# Mutating a nanobody against a lipoate--protein ligase

The surface covered by this nanobody (VHH) lay on a lipoate--protein ligase from the TACK group. It combined strands bearing exposed aromatic side chains, a neighbouring helix, and loops containing an aspartate and a glycine.

Target sequence: MRRTSMGKTLKVEMTMNVSEGRIVNVTISGDFFAYPSETLEELELEIRGKTVEEALKIIDDYEGRVKLVGASLQDVKQLIQQAGREKPDRKSPA

Starting nanobody: QVQLQESGGGLVQAGGSLRLSCAASGSTSSISGMGWYRQAPGKEREFVAGIARDGDTLYADSVKGRFTISRDNDTVYLQMNSLKPEDTAVYYCAAQQFSPSGPSRLKVYWGQGTQVTVSS

Structure prediction before any mutation:
């Protein structure tokens, strides 16, 4: 089930397996600079298959591995928590 | 596709200044941030400075206090002051853009580079 959370400079799109309470996919995007740039995709891949609580701990581990400019990993955590509590989007692309 | 063109490189004495420019063209509306990297002969490419769309900046420790990155729409600048011989490198502009789909969500585009040479 696809869910979207938005902040000022960030968007989190998240697909969840509702019966298991686990994240199938997450996409983090927005108006920010990431350094190193490839590390954000690594974070997204590591979150797959995890619960929201597990994902928040993983994001904490990334605080020293990637720097965001114009956004923060704490903002990402807040948006993931918000997406975990929101209703699915009305249309879910395959 | 995004195309980047650097300019402003050259030869300068130690202690001098240079200003690099990088103009982005093409599909630029979704550029989320831009930055500068450099590569000296025999070394790996290293991050120099980055700037987000809202103007927030990040600098490598080796250039803090000497270099200033700024952005005007799709053009990014690097003001380089108090230059040292160790700053000698090819400087590359980079632009970051989120792909609408696919596994490579954050695309990075590179310029061809501009040579900066700092003589002692």
């Amino acid at each position: 089930m696809r869910r979207t959370s938005m902040g000022k400079t960030l968007k989190v799109e998240m697909t969840m397996n509702v019966s298991e309470g686990r994240i199938v996919n997450v996409t983090i995007s927005g108006d920010f600079f990431a350094y190193p740039s490839e590390t954000l995709e690594e974070l997204e891949l590591e979150i797959r298959g995890k619960t929201v609580e597990e994902a928040l701990k993983i994001i904490d581990d990334y605080e020293g591995r990637v720097k965001l400019v114009g956004a923060s990993l704490q903002d990402v955590k807040q948006l993931i928590q918000q997406a975990g509590r929101e209703k699915p989007d009305r249309k879910s692309p395959a | 596709q995004v195309q980047l063109q650097e300019s402003g490189g050259g030869l300068v004495q130690a202690g001098g200044s240079l200003r690099l420019s990088c103009a982005a063209s093409g599909s630029t509306s979704s550029i989320s941030g831009m930055g500068w990297y450099r590569q000296a002969p025999g070394k790996e490419r290293e991050f120099v400075a980055g700037i987000a769309r809202d103007g927030d900046t990040l600098y490598a420790d080796s250039v803090k206090g000497r270099f200033t990155i700024s952005r005007d729409n799709d053009t990014v600048y690097l003001q380089m002051n108090s230059l040292k011989p160790e700053d000698t490198a090819v400087y590359y502009c980079a632009a970051q853009q989120f792909s609408p789909s696919g596994p490579s969500r954050l695309k990075v585009y590179w310029g061809q580079g501009t040579q900066v040479t700092v003589s002692s």

Every structure and binding effect described here was computed, and none was measured. Numbering runs sequentially along each chain, without an antibody numbering scheme.

Initially, the binder's framework residues Tyr37 and Phe47 lay against target Tyr35, with Phe47 also meeting target Phe33. CDR1 and CDR2 covered target Asp31, Phe32, Lys67, Val69 and Gly70, while CDR3 reached from target Thr27 across to the helix at Ser37 and Leu40. Each mutant was built on, and compared with, the best design so far, called the working design.

## G35K and S104G

In this model, G35K with S104G appeared to leave the binder far worse at binding the target. Binder Gly35 in CDR1 had grazed target Phe33, and Ser104 in CDR3 had grazed target Glu41. The mutant could not be placed reliably on the target. A long, charged lysine may have been hard to accommodate beside the aromatic ring.

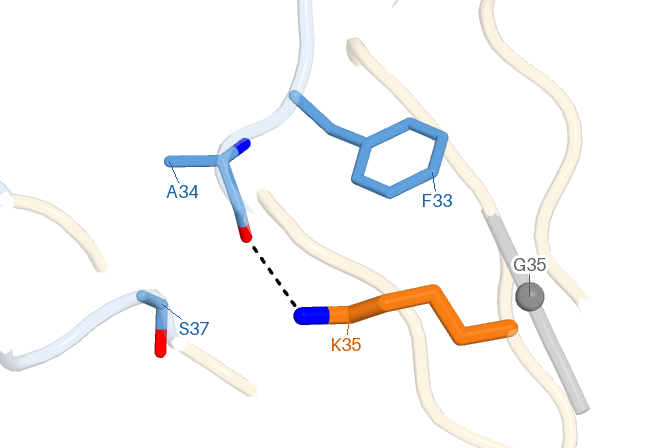
G35K beside target Phe33, Ala34 and Ser37, with the old side chain gray, the new one orange and target residues blue. Dashes in these pictures mark polar contacts in a single prediction; the text follows the consensus of the predictions, so the two can differ.

## G33A, D54E and F98D

The prediction for G33A, D54E and F98D was a setback, with no dependable binding pose. Binder Gly33 and Asp54 had made only light contacts, but Phe98 in CDR3 had rested on target Ser29, Gly30, Phe32 and Leu40. Putting a carboxylate into that partly greasy patch would plausibly cost both packing and hydration.

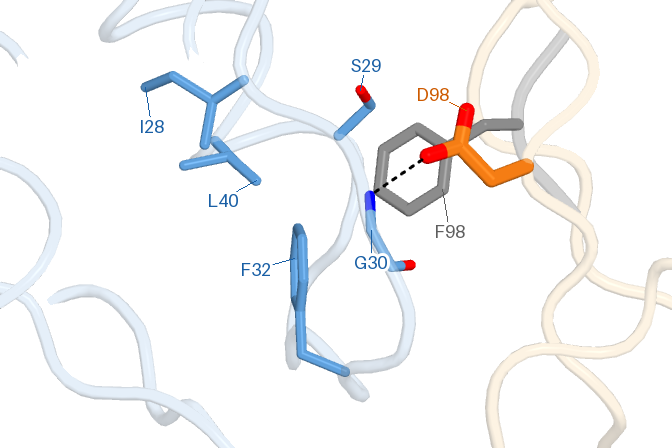
F98D with target Ile28, Ser29, Gly30, Phe32 and Leu40.

## S32A, G50R and R53D

Following S32A, G50R and R53D, the modelled complex was much less stable, and its geometry was uncertain. Binder Ser32 had hydrogen-bonded to the target Phe32 backbone, Gly50 had sat near target Phe33, and Arg53 had formed a salt bridge with target Asp31. Losing a hydroxyl, adding bulk and bringing like charges together could each have hurt.

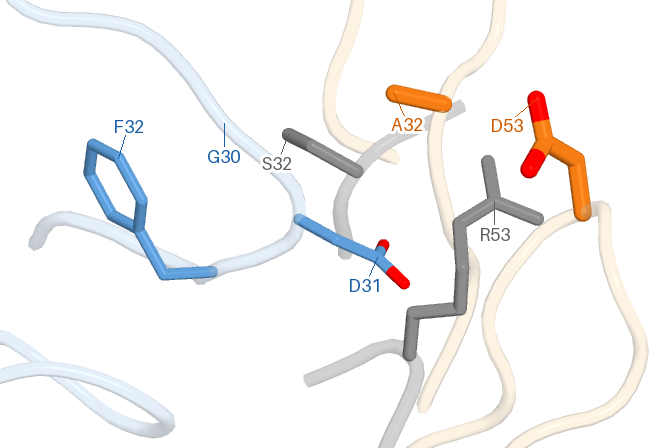
S32A and R53D with target Gly30, Asp31 and Phe32.

## Q96E and S104D

With Q96E and S104D introduced in CDR3, predicted affinity fell and no convincing pose emerged. Binder Gln96 had lain against target Phe33 and hydrogen-bonded to the target Ala34 backbone. Glutamate keeps glutamine's shape but lacks its donor group, and an aspartate at binder position 104 might also have repelled target Glu41.

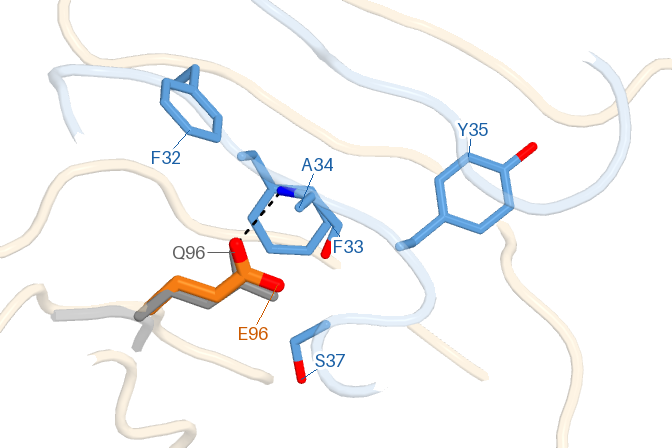
Q96E with target Phe32, Phe33, Ala34, Tyr35 and Ser37.

## S32D, Q96S and L106E

Following S32D, Q96S and L106E, computed binding was sharply reduced, leaving no trustworthy pose. The binder gained an acid where Ser32 had met target Asp31, and another where Leu106 had met target Ser37. Serine was also probably too short to reproduce binder Gln96's contacts with target Phe33 and Ala34.

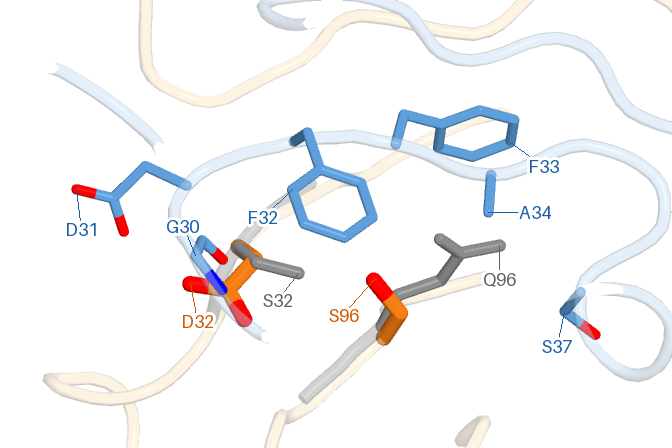
S32D and Q96S, laid onto the earlier design's pose, with target Gly30 through Ala34 and Ser37.

## D56L, L58W and R105T

For the D56L, L58W and R105T mutant, predicted affinity fell relative to the working design. In CDR2, Trp58 kept leucine's contacts with target Lys67 and Val69 and added packing and a hydrogen bond with target Tyr35. However, binder Leu56 only brushed target Gly70, Thr105 lost arginine's contact with target Thr27, and Ser32 and Ala52 each lost an interaction with target Phe32. Those losses may have outweighed the local gain.

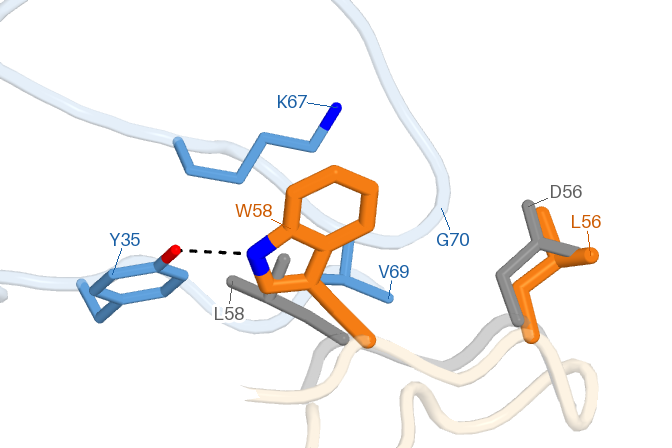
L58W and D56L with target Tyr35, Lys67, Val69 and Gly70.

## F98W and S104P

In the model, F98W with S104P appeared to leave the binder better at binding the target. Binder Trp98 retained contact with target Ser29 and Phe32, gave up Leu40, and hydrogen-bonded to the target Gly30 backbone. An indole offers an NH donor that phenylalanine lacks, which may have helped. Binder Pro104 remained marginal to target Glu41 but could have stiffened CDR3. Although binder Ser32 lost its backbone-to-backbone bond with target Phe32, this became the working design.

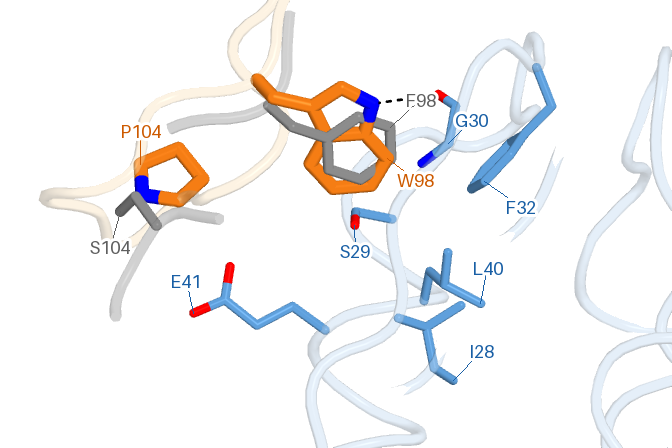
F98W and S104P with target Ile28, Ser29, Gly30, Phe32, Leu40 and Glu41.

## T57A

The computed result for T57A was an improvement, and the mutation was carried forward. This CDR2 position made only glancing contact with target Val69, both before and after. The contacts did not explain the gain.

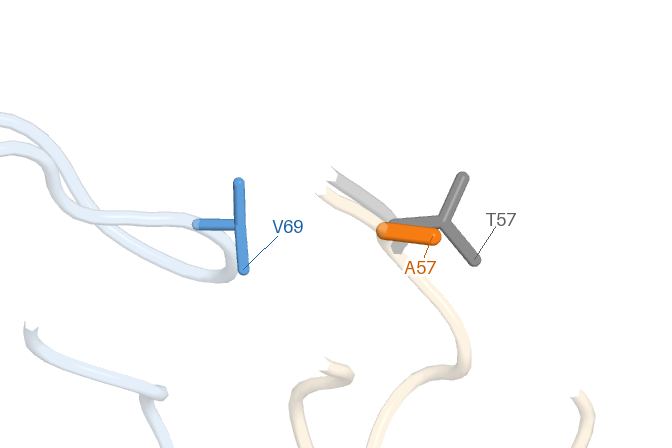
T57A beside target Val69.

## W98L and V108A

Following W98L and V108A, the predicted complex was less stable. Binder Leu98 still touched target Ser29 and Gly30, but lost the contact with target Phe32 and the hydrogen bond to Gly30. Binder position 108 stayed peripheral to target Ser37. The pattern suggested that a smaller aliphatic group was a poor substitute for the indole.

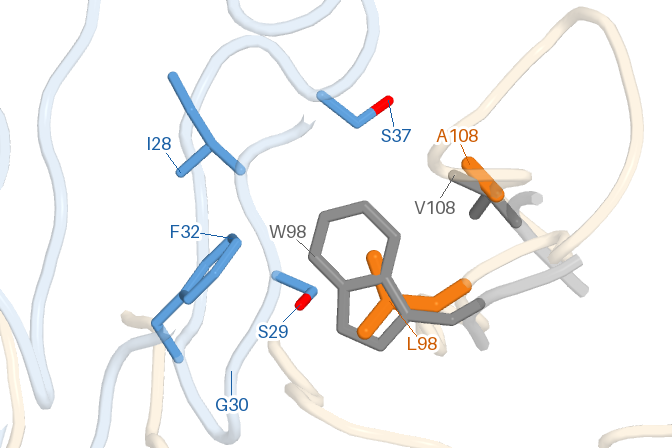
W98L and V108A with target Ile28, Ser29, Gly30, Phe32 and Ser37.

## S32T, G35D and G50A

With S32T, G35D and G50A introduced, modelled affinity fell steeply and the binder had no well-defined placement. Threonine preserved the hydroxyl of binder Ser32 but added a branch near target Asp31. Binder Gly35 and Gly50 had both bordered target Phe33, so new side chains there may have crowded the ring.

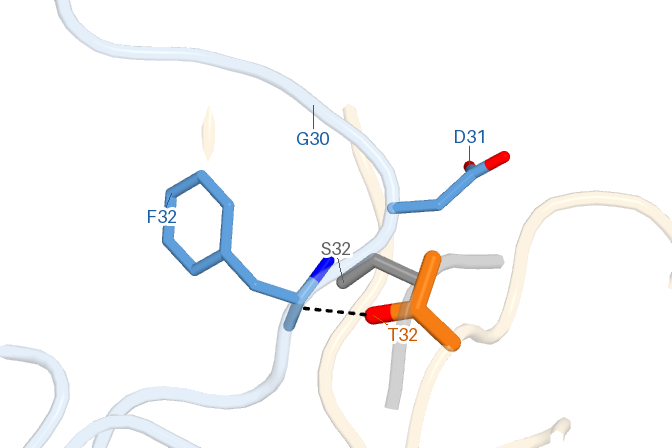
S32T with target Gly30, Asp31 and Phe32.

## D54N, D56E and G102Y

Following D54N, D56E and G102Y, predicted binding was enhanced, and this became the working design. Binder Asn54 still only skimmed target Gly70. Glu56 kept the hydrogen bond to that glycine's backbone but lost packing against target Val69. In CDR3, Tyr102 reached target Arg2, where glycine had made no lasting contact, while binder Arg105 lost hydrogen bonds to target Ile28 and Glu41. The added aromatic surface or the reduced negative charge might have compensated.

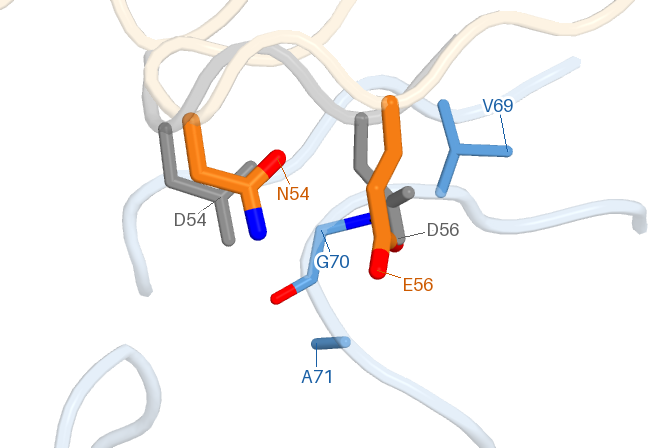
D56E and D54N with target Val69, Gly70 and Ala71.

## G35S, I51L and W98R

For the G35S, I51L and W98R mutant, expected affinity fell far below that of the working design. Binder Ser35 pressed against target Phe33, while Leu51 lost a faint contact with it. Binder Arg98 left target Ser29, Gly30 and Phe32 for Thr27, the Ile28 backbone and a salt bridge with Glu44. Binder Ser32 also lost contact with target Asp31. The new polar bonds apparently could not make up for the disturbed aromatic patch.

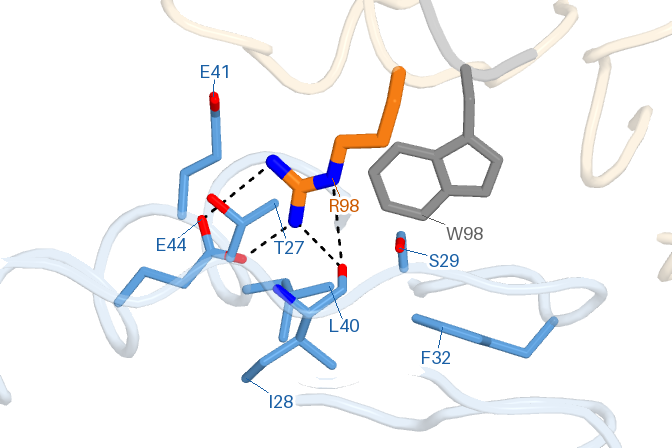
W98R with target Thr27, Ile28, Ser29, Phe32, Leu40, Glu41 and Glu44.

## N54R, E56I and Y102Q

In this model, N54R, E56I and Y102Q appeared to leave the binder much worse at binding. Binder Arg54 reached target Thr9, and Ile56 traded the hydrogen bond to target Gly70 for packing against Val69 and Gly70. Binder Gln102 let go of target Arg2, while Arg105 regained its earlier hydrogen bonds but lost a salt bridge with target Glu41. As with leucine earlier, a hydrophobic residue 56 may have suited the target's exposed backbone poorly.

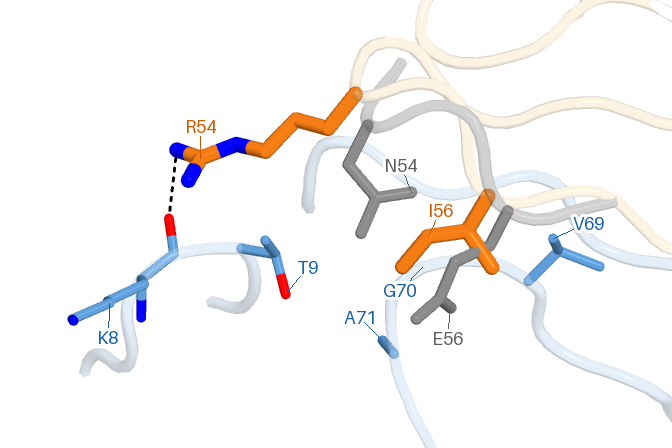
E56I and N54R with target Lys8, Thr9, Val69, Gly70 and Ala71.

## G33L, N54L and Y102K

The prediction for G33L, N54L and Y102K was a major setback, without a credible pose. Binder Gly33 had bordered target Phe32 and Phe33, where leucine may not have fitted. Binder Leu54 removed a polar group near target Gly70, and Lys102 put a positive charge where tyrosine had met target Arg2.

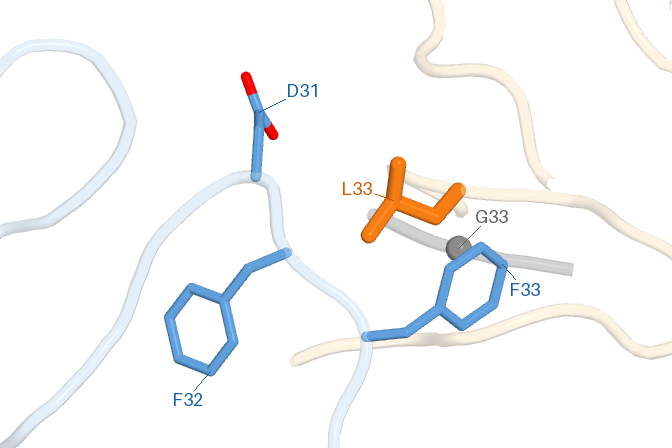
G33L with target Asp31, Phe32 and Phe33.

## R53Q, S101G and L106N

Following R53Q, S101G and L106N, the computed complex was more stable, and all three mutations were kept. Binder Gln53 gave up the salt bridge with target Asp31 but stayed against it and formed a backbone-to-backbone hydrogen bond. Gly101 bonded through its backbone to target Glu13 and Thr27, where serine had made no steady contact. Asn106 left target Ser37 and only brushed Glu41 and Glu44.

Binder Trp98 now bonded backbone to backbone with target Gly30 and reached Ala34, while binder Ser32 switched its hydrogen bond from target Phe32 to Gly30. Glycine's flexibility may have let CDR3 settle closer, though no mutant tested it alone.

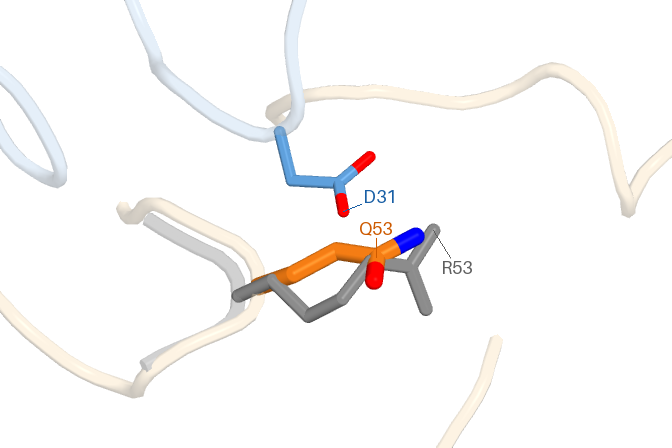
R53Q beside target Asp31.

## S32W and N54Y

With S32W and N54Y introduced, predicted affinity dropped markedly. Binder Trp32 lay against target Gly30 and Asp31, exchanging serine's bond to the Gly30 backbone for one to Asp31, and binder Tyr54 reached target Thr9. Meanwhile, binder Gln53 lost its backbone pairing with target Asp31, and Trp98 lost contact with target Glu41. The bulky rings may have disrupted a close fit.

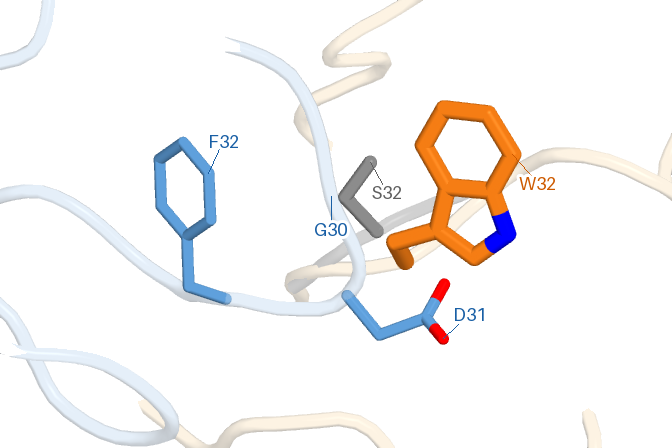
S32W with target Gly30, Asp31 and Phe32.

## A52T, W98F and P100N

Following A52T, W98F and P100N, modelled binding was greatly reduced. Binder Thr52 added target Asp31 to alanine's contacts with Phe32 and Val69. Binder Phe98 lost target Ser37, Glu41 and the backbone bond to Gly30, while Asn100 replaced proline's packing against target Ser29 with faint contacts. Binder Glu56 also lost its bond to target Gly70, suggesting that both loops had loosened.

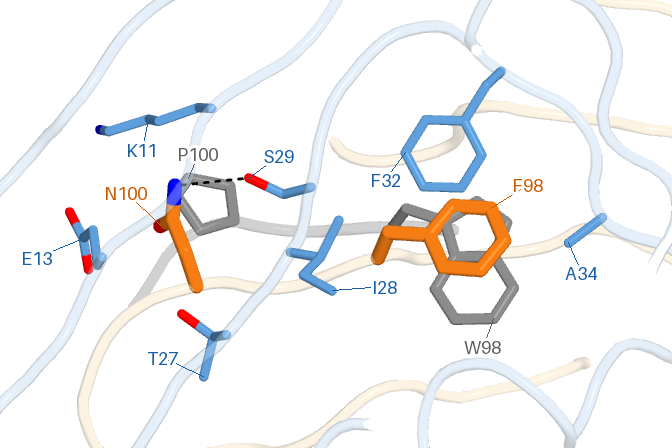
W98F and P100N with target Lys11, Glu13, Thr27, Ile28, Ser29, Phe32 and Ala34.

## E56D, W98F and G101Y

For the E56D, W98F and G101Y mutant, predicted affinity fell below that of the working design. Binder Asp56 touched target Val69 but lacked the bond to Gly70. Phe98 kept its backbone bond with target Gly30, yet lost Ser29 and Glu41. Tyr101 exchanged the backbone bonds to target Glu13 and Thr27 for a hydrogen bond to Lys11. A new salt bridge from binder Arg105 to target Glu44 apparently did not offset these losses.

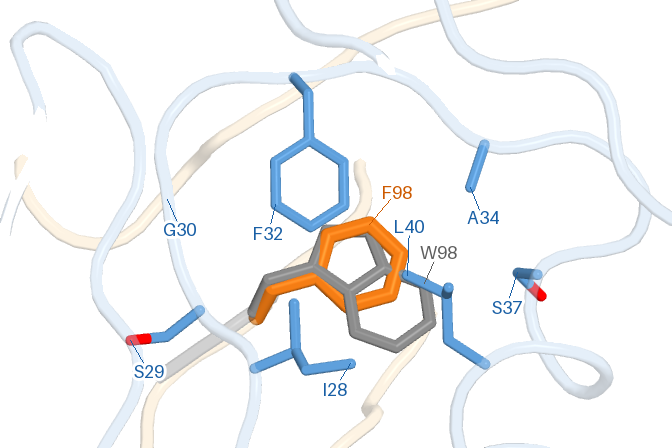
W98F with target Ile28, Ser29, Gly30, Phe32, Ala34, Ser37 and Leu40.

## What this target wants from a binder

The best design overall carried R53Q, D54N, D56E, T57A, F98W, S101G, G102Y, S104P and L106N. It was predicted to bind far better than the starting nanobody, with a confidently modelled interface.

Final nanobody: QVQLQESGGGLVQAGGSLRLSCAASGSTSSISGMGWYRQAPGKEREFVAGIAQNGEALYADSVKGRFTISRDNDTVYLQMNSLKPEDTAVYYCAAQQWSPGYPPRNKVYWGQGTQVTVSS

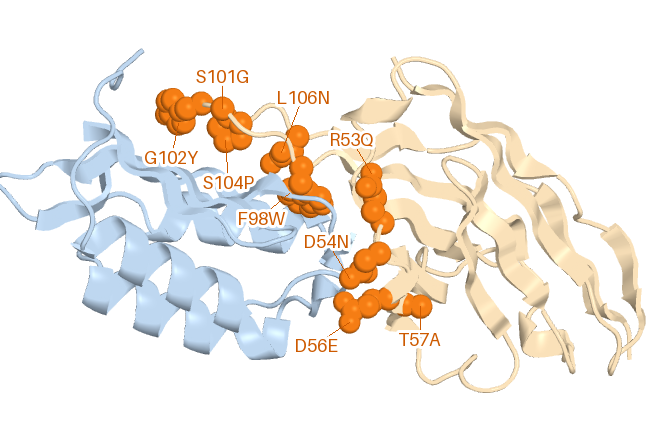
The whole final complex, with the target pale blue, the binder pale orange and side chains that differ from the start as orange spheres.

Only T57A was tested alone, so the other preferences are inferences. The predictions favored tryptophan at binder position 98, spanning target Ser29, Phe32, Ala34 and the helix. Binder Tyr37, Phe47 and Gln96 covered target Phe33 and Tyr35 between them, while Ala52 and Leu58 supplied hydrophobic contact at target Val69.

Around that core, the predictions favored hydrogen bonds involving backbone: binder Ser32 to target Gly30, Gly33 to Phe32, Gln53 to Asp31, Glu56 to Gly70, and Gln96 to Ala34. In CDR3, they favored binder Pro100 against target Ser29, Gly101 bonded to target Glu13 and Thr27, and Tyr102, which ended up against target Asn25.

The predictions argued against replacing binder Ser32, adding side chains at binder glycines 33, 35 and 50, putting acids near target Asp31, or using hydrophobic residues at binder position 56. They favored small residues where the target's aromatic loop and strand came close, with the large ring reserved for binder position 98.